The target is an archaeal CdvA-like coiled-coil domain-containing protein.

Target sequence: MSEVAIDKVVTEINGFRQRLAMLKEEYTRANRAMADKMAQLGENLTRRVRDLRDQVTNAPQNLLGLESRFMSGDIPEQEYKSTREEYRNQLQTNLRSIDEIRSLLMVMSQLEMRPGTGGSSAGQGGMAPRPSPTD

Starting minibinder sequence: DSSEKARKYIKELNDHLNKVRKAKTPKEAIKEIEKAQDALQKIIDAADDNDILKAVAKAVLGLVKQKKKLIKMSDEMMKRRQ

Predicted complex (target, then binder):
Amino acid sequence: MSEVAIDKVVTEINGFRQRLAMLKEEYTRANRAMADKMAQLGENLTRRVRDLRDQVTNAPQNLLGLESRFMSGDIPEQEYKSTREEYRNQLQTNLRSIDEIRSLLMVMSQLEMRPGTGGSSAGQGGMAPRPSPTD
Amino acid sequence: DSSEKARKYIKELNDHLNKVRKAKTPKEAIKEIEKAQDALQKIIDAADDNDILKAVAKAVLGLVKQKKKLIKMSDEMMKRRQ
Repeated sequence: MSEVAIDKVVTEINGFRQRLAMLKEEYTRANRAMADKMAQLGENLTRRVRDLRDQVTNAPQNLLGLESRFMSGDIPEQEYKSTREEYRNQLQTNLRSIDEIRSLLMVMSQLEMRPGTGGSSAGQGGMAPRPSPTD
Repeated sequence: DSSEKARKYIKELNDHLNKVRKAKTPKEAIKEIEKAQDALQKIIDAADDNDILKAVAKAVLGLVKQKKKLIKMSDEMMKRRQ
């Protein structure tokens, strides 16, 4: 009689252990998927900021070219003023976009979890990854 | 100005995510992360024709939702440790 009750308790404990193991596996998968998506988005945003900075860096050359065409009489005053305003607006928009994307990059760094590194504050600067000689 | 609204909501998002990081209970963390989701929706709405900002904000919203899922799962695991 007590043997049957003990078997039932053992079965319930094993069921609990299996459900907890499944939850731990799901958590690990979800955490890895989030880390992968964060890395991918971070790389894309960093590349986009670099492209925008290149456009900002080229703006003086574009303006000088426009000034040269106007002074040589190649374009009328109305076209010169309109194009100059377009270049100024584009520059302002590019600078604003850089700031906005940088702000979102900071937000992404705040989403970093420390699941399995709970006692460590080092994050990516720690010794977590091991060198691998395989290609 | 839609750009000014977007910058305001990005600051709001940042503030709420700081509170998620500093939260002492899962309930507090979930409350603040839901506020961060609301701020992200405001960013998406304010982006208007800024396709890059809108796409990025939608991607970050997905990450914030995943973070909420991870917080709930971690809380469940702690409660079952007895």

Every structure and every effect on binding described here comes from computation, not experiment.

## Mutant 1: position 7

Problem: The binder's Arg7, in helix 1, rests against the target's Arg96 despite their like charges. What does p.Arg7Ile do?

Solution: The modelled interface deteriorates, and no reliable pose emerges. Removing a repulsion looks helpful, so the contacts do not explain this. The starting design remains the parent, the best design so far, which only an improvement replaces.

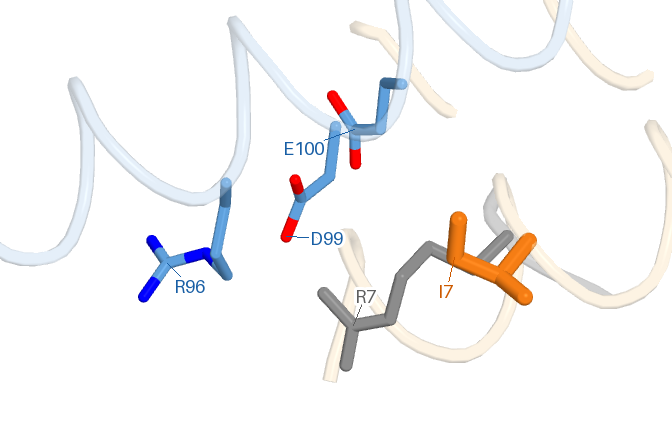
The p.Arg7Ile change, old side chain gray and new orange, with target Arg96, Asp99 and Glu100 in blue. Only one of the repeated predictions is pictured each time, with dashes for its possible hydrogen bonds; only those that persist from model to model count as bonds in the text.

## Mutant 2: positions 59 and 74

Problem: In binder helix 3, Ala59 meets target Leu41 and Ser74 grazes target Tyr27. How does p.Ala59Ser + p.Ser74Pro fare?

Solution: The modelled interface deteriorates, leaving the binder's placement uncertain. Proline may disrupt the helix, or serine's hydroxyl may suit leucine poorly.

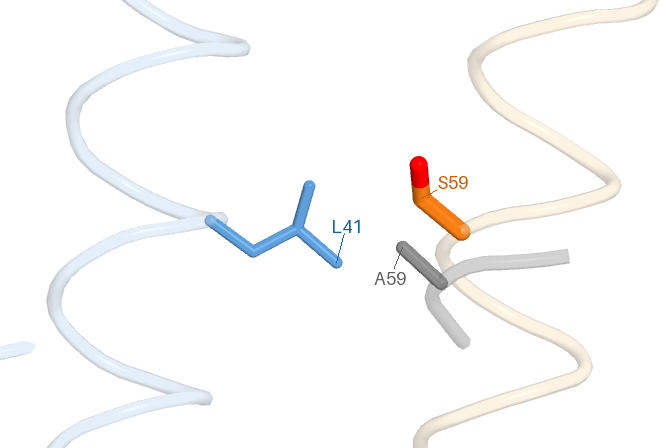
The p.Ala59Ser change beside target Leu41.

## Mutant 3: positions 64 and 75

Problem: On the same helix, Val64 touches target Leu111, while Asp75 has no steady partner. What follows from p.Val64Ile + p.Asp75Glu?

Solution: Conservative as both changes are, the modelled interface deteriorates. No dependable pose results; crowding at Leu111 is one possible cause.

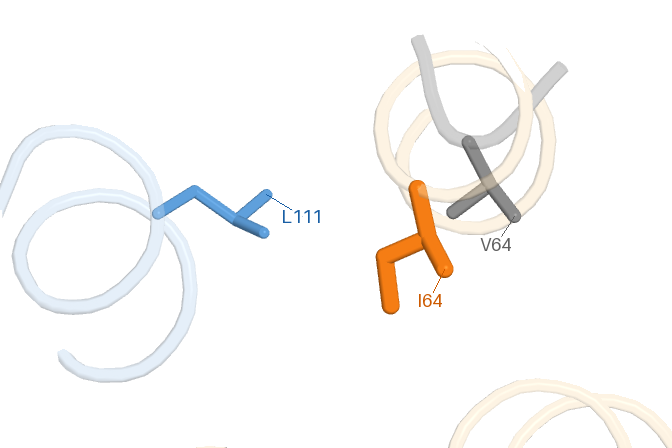
The p.Val64Ile change beside target Leu111.

## Mutant 4: positions 10 and 64

Problem: Ile10, in binder helix 1, lies against target Glu100, Ser103 and Leu104, and Val64 against Leu111. What about p.Ile10Gln + p.Val64Leu?

Solution: The modelled interface deteriorates, with no settled arrangement. Glutamine may weaken hydrophobic packing. Both larger replacements for Val64 also hint at limited room, though neither is tested alone.

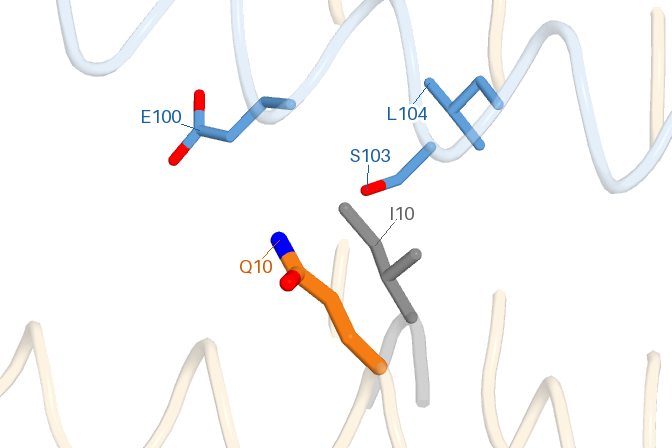
The p.Ile10Gln change, laid onto the parent's pose, with target Glu100, Ser103 and Leu104.

## Mutant 5: position 70

Problem: Leu70, in binder helix 3, nestles among target Tyr27, Ala30, Asn31 and Met34. What is the effect of p.Leu70Pro?

Solution: The modelled interface deteriorates, and the binder cannot be placed reliably. Proline probably sacrifices leucine's packing and, lacking a backbone NH, strains the helix.

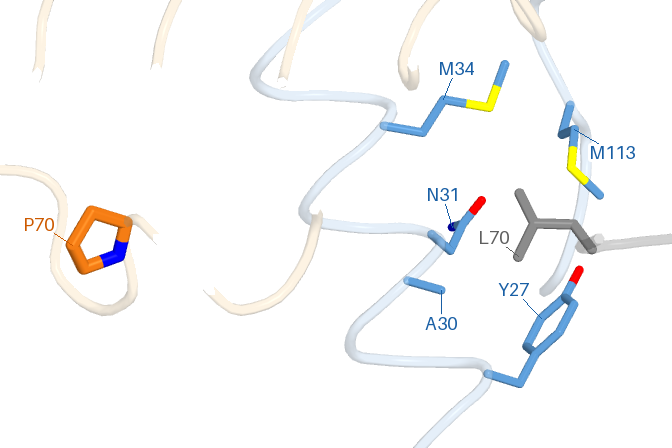
The p.Leu70Pro change, laid onto the parent's pose, with target Tyr27, Ala30, Asn31 and Met34.

## Mutant 6: positions 70 and 77

Problem: Two turns beyond Leu70 and its patch, the binder's Met77 covers target Leu23, Lys24 and Tyr27. How does p.Leu70Lys + p.Met77Arg compare?

Solution: The modelled interface deteriorates, yielding no trustworthy pose. Both changes put charge against largely nonpolar surface, where shedding water is probably costly.

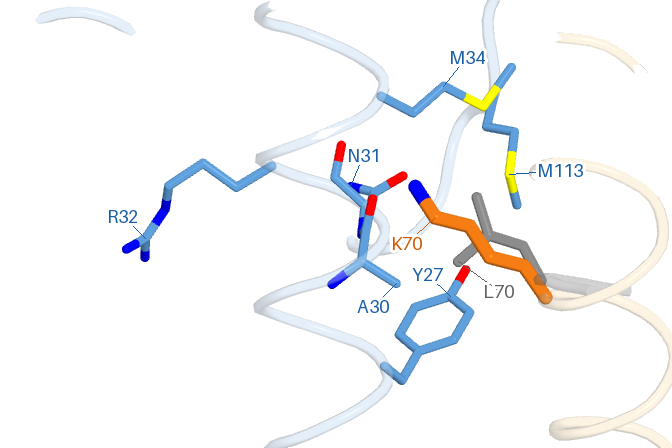
The p.Leu70Lys change, laid onto the parent's pose, with target Tyr27, Ala30, Asn31 and Met34.

## Mutant 7: positions 7 and 73

Problem: The binder's Arg7 adjoins target Arg96, and Met73, in helix 3, leans on target Glu26 and Tyr27. What comes of p.Arg7Gln + p.Met73Gln?

Solution: The modelled interface deteriorates, and the docking is uncertain. Glutamine may cover the tyrosine ring less well than methionine, but losing Arg7 is already costly alone in mutant 1.

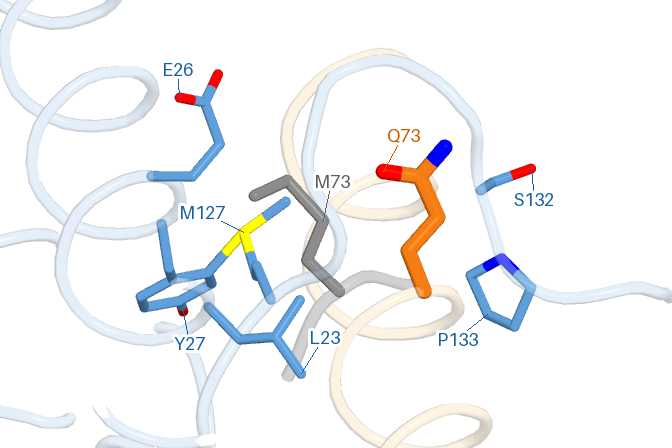
The p.Met73Gln change with target Leu23, Glu26 and Tyr27.

## Mutant 8: positions 52 and 63

Problem: The binder's loop residue Ile52 contacts target Arg48 and Ile101; Leu63, in helix 3, contacts target Met34, Lys37, Met38 and Leu111. What does p.Ile52Leu + p.Leu63Ala bring?

Solution: The modelled interface deteriorates, without a convincing pose. Alanine plausibly leaves a hydrophobic gap, although the loop change may contribute.

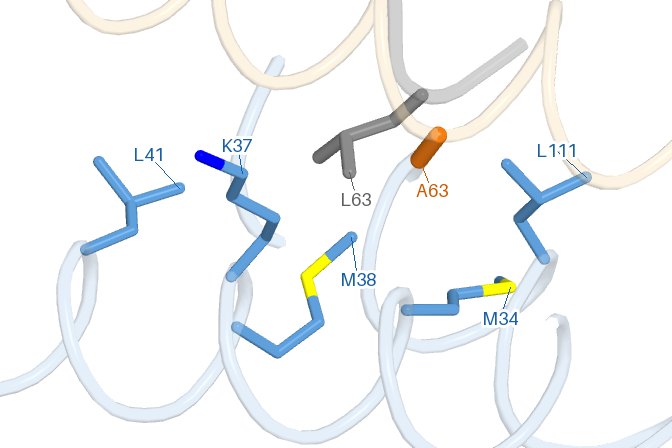
The p.Leu63Ala change with target Met34, Lys37, Met38 and Leu111.

## Mutant 9: positions 14 and 56

Problem: Asn14, in binder helix 1, hydrogen-bonds to target Gln110; Val56, in helix 3, sits against target Leu45 and Leu104. What happens with p.Asn14Glu + p.Val56Ser?

Solution: The modelled interface improves greatly, making this the parent. Glu14 keeps the hydrogen bond and reaches target Val107, while Ser56 only brushes target Leu45, Ile101 and Leu104. The binder's Leu17 loses Val107, and its Asn18 loses Gln110. Glutamate's reach or serine's smallness may let the helices seat better; neither is isolated.

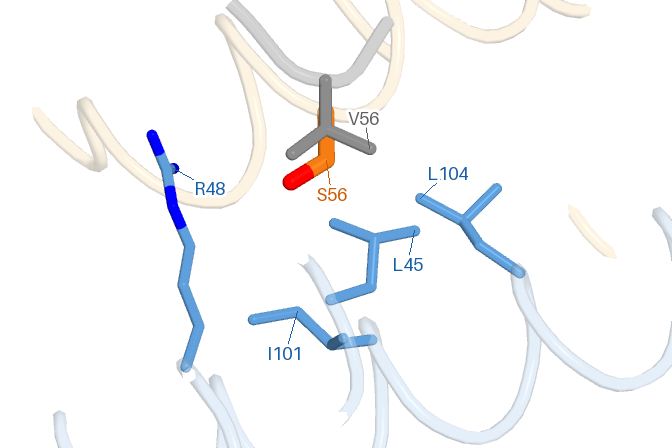
The p.Val56Ser change with target Leu45, Ile101 and Leu104.

## Mutant 10: positions 13 and 77

Problem: Leu13, in binder helix 1, touches target Val107, and Met77 now spans target Leu20, Leu23, Lys24 and Tyr27. Where does p.Leu13Phe + p.Met77Ala lead?

Solution: The modelled interface deteriorates sharply. Phe13 adds target Leu104 and Ser56 settles against target Leu45, but Ala77 holds nothing steadily and the binder's Arg80 loses target Phe16. Weakened packing at this end of helix 3 is the likelier cause.

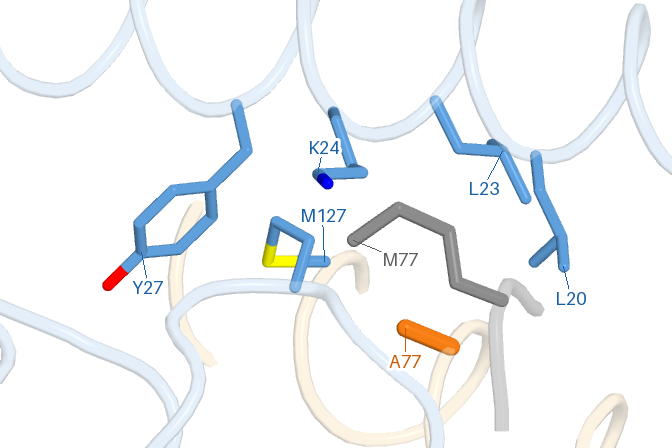
The p.Met77Ala change with target Leu20, Leu23, Lys24 and Tyr27.

## Mutant 11: position 66

Problem: Gln66, in binder helix 3, lies against target Met34. What does p.Gln66Tyr do there?

Solution: The modelled interface deteriorates severely, and no credible pose remains. Aromatic rings often pair well with methionine, but this one may be too bulky or rigid for the space.

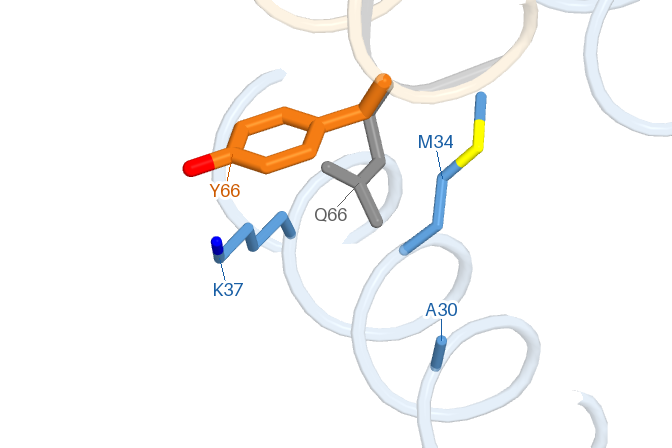
The p.Gln66Tyr change, laid onto the parent's pose, with target Ala30, Met34 and Lys37.

## Mutant 12: positions 14 and 60

Problem: The binder's Glu14 touches target Val107 and hydrogen-bonds to Gln110; Val60, in helix 3, skims target Leu41 and Met108. How does p.Glu14Lys + p.Val60Ala perform?

Solution: The modelled interface deteriorates. Lys14 keeps Val107 without the hydrogen bond, and Ala60 meets Met108. The binder's Ala59 and Arg80 lose target Leu41 and Phe16, respectively, suggesting a shift of helix 3 that either change could cause.

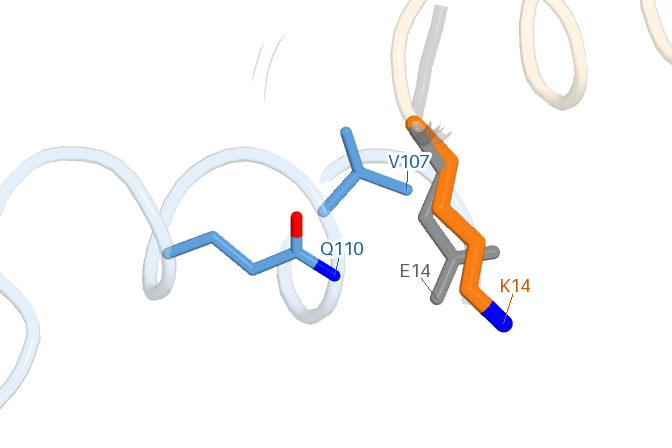
The p.Glu14Lys change with target Val107 and Gln110.

## Mutant 13: positions 63 and 76

Problem: The binder's Leu63 now contacts target Lys37, Met38, Leu41 and Met108, while Glu76, further along helix 3, grazes target Leu23. What results from p.Leu63Ala + p.Glu76Ala?

Solution: The modelled interface deteriorates steeply, leaving the pose undetermined. Two setbacks now share Ala63, suggesting that leucine's bulk matters, though both include a second change.

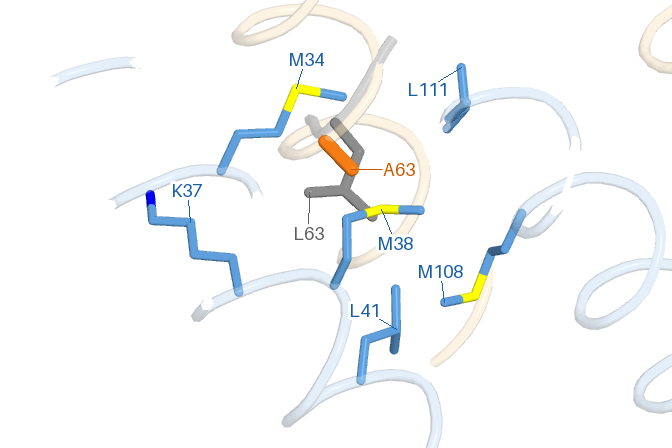
The p.Leu63Ala change with target Lys37, Met38, Leu41 and Met108.

## Mutant 14: positions 74 and 81

Problem: The binder's Ser74 just reaches target Tyr27, and Arg81, in its tail, just reaches target Leu20. What about p.Ser74Arg + p.Arg81Ala?

Solution: The modelled interface improves, and both changes pass into the parent. Arg74 rests against Tyr27, while Ala81 still only brushes Leu20. Arginine's long chain and flat, charged tip suit an aromatic ring, a plausible reason, though removing Arg81 may also help.

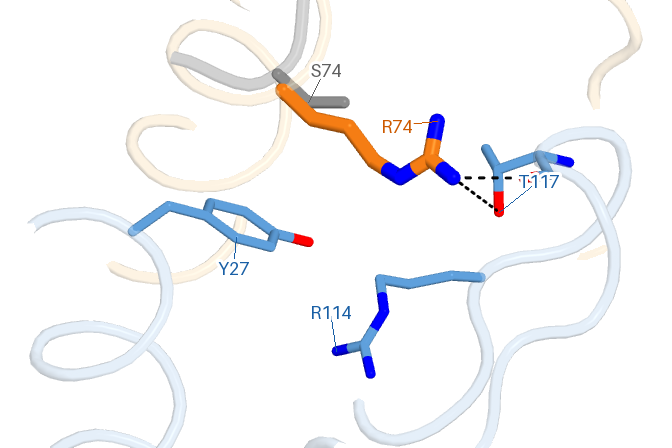
The p.Ser74Arg change with target Tyr27, Arg114 and Thr117.

## Mutant 15: positions 14 and 57

Problem: In this parent, Glu14 touches target Val107, and Ala57, in helix 3, scarcely meets target Leu104. What follows from p.Glu14Lys + p.Ala57Leu?

Solution: The modelled interface holds about level, so the parent stays. Lys14 contacts Val107 and target Gln110, and Leu57 engages Leu104. The binder's Ser3, Ile10 and Arg21 lose target Arg96, Glu100 and Met113, respectively, perhaps cancelling those gains.

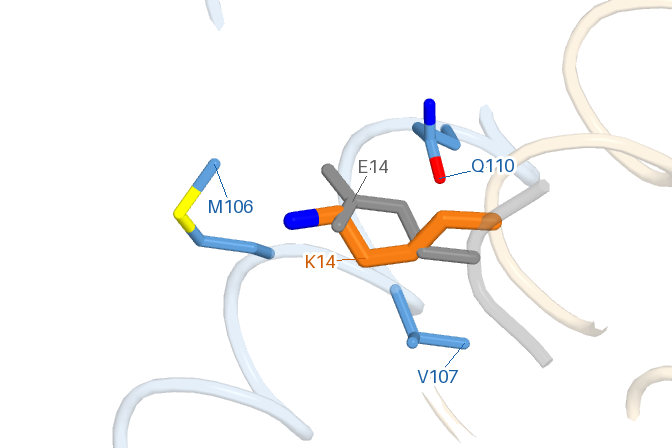
The p.Glu14Lys change with target Met106, Val107 and Gln110.

## Mutant 16: position 57

Problem: The binder's Ala57 still makes only glancing contact with target Leu104. What does p.Ala57Trp do?

Solution: The modelled interface improves, and the change is kept. Trp57 lies against target Glu100, Leu104 and Val107 and hydrogen-bonds to Glu100. The binder's Leu53 gains target Ser97 and Ile101, although its Asp51 nears the like-charged Glu100. Binder Ser3, Ile10 and Glu14 lose Arg96, Glu100 and Val107, respectively. The indole probably outweighs these costs by covering nonpolar surface while offering an NH to the carboxylate.

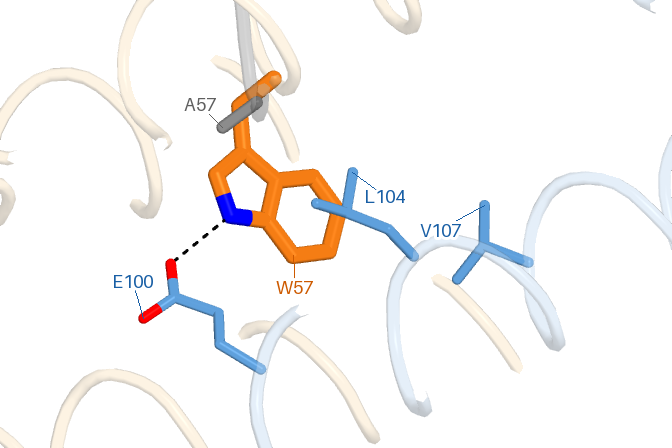
The p.Ala57Trp change with target Glu100, Leu104 and Val107.

## What the predictions favor

The best design carries p.Asn14Glu + p.Val56Ser + p.Ala57Trp + p.Ser74Arg + p.Arg81Ala. Its modelled interface is confidently placed and far better than the starting one.

Final sequence: DSSEKARKYIKELEDHLNKVRKAKTPKEAIKEIEKAQDALQKIIDAADDNDILKASWKAVLGLVKQKKKLIKMRDEMMKRAQ

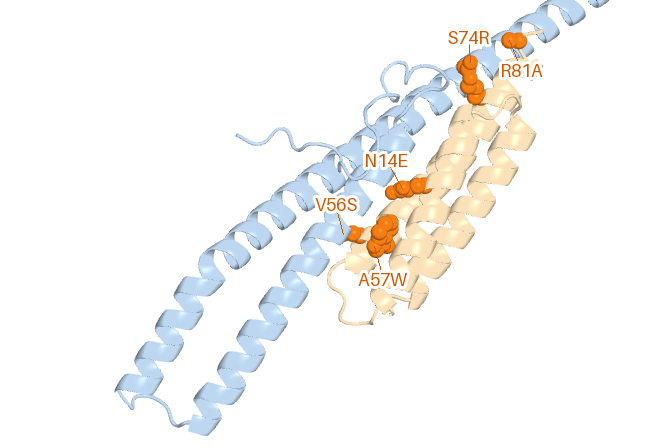
The final complex, target pale blue and binder pale orange, with side chains that differ from the start as orange spheres.

The predictions favor a hydrophobic stripe along binder helix 3: Leu63 against target Met34, Lys37 and Met38, Leu70 against target Tyr27 through Met34, and Met73 and Met77 around target Tyr27. At binder position 57, they favor a large ring that covers target Leu104 and Val107 and donates a hydrogen bond to Glu100; only this gain is traced to a single change.

With less certainty, they favor small Ser56, long Glu14 beside target Gln110, and Arg74 on target Tyr27. They also support keeping Arg7, which forms a salt bridge with target Asp99 in the final model. They disfavor proline in helix 3, shrinking or charging the hydrophobic stripe, tyrosine at binder position 66 and, tentatively, anything larger than valine at 64.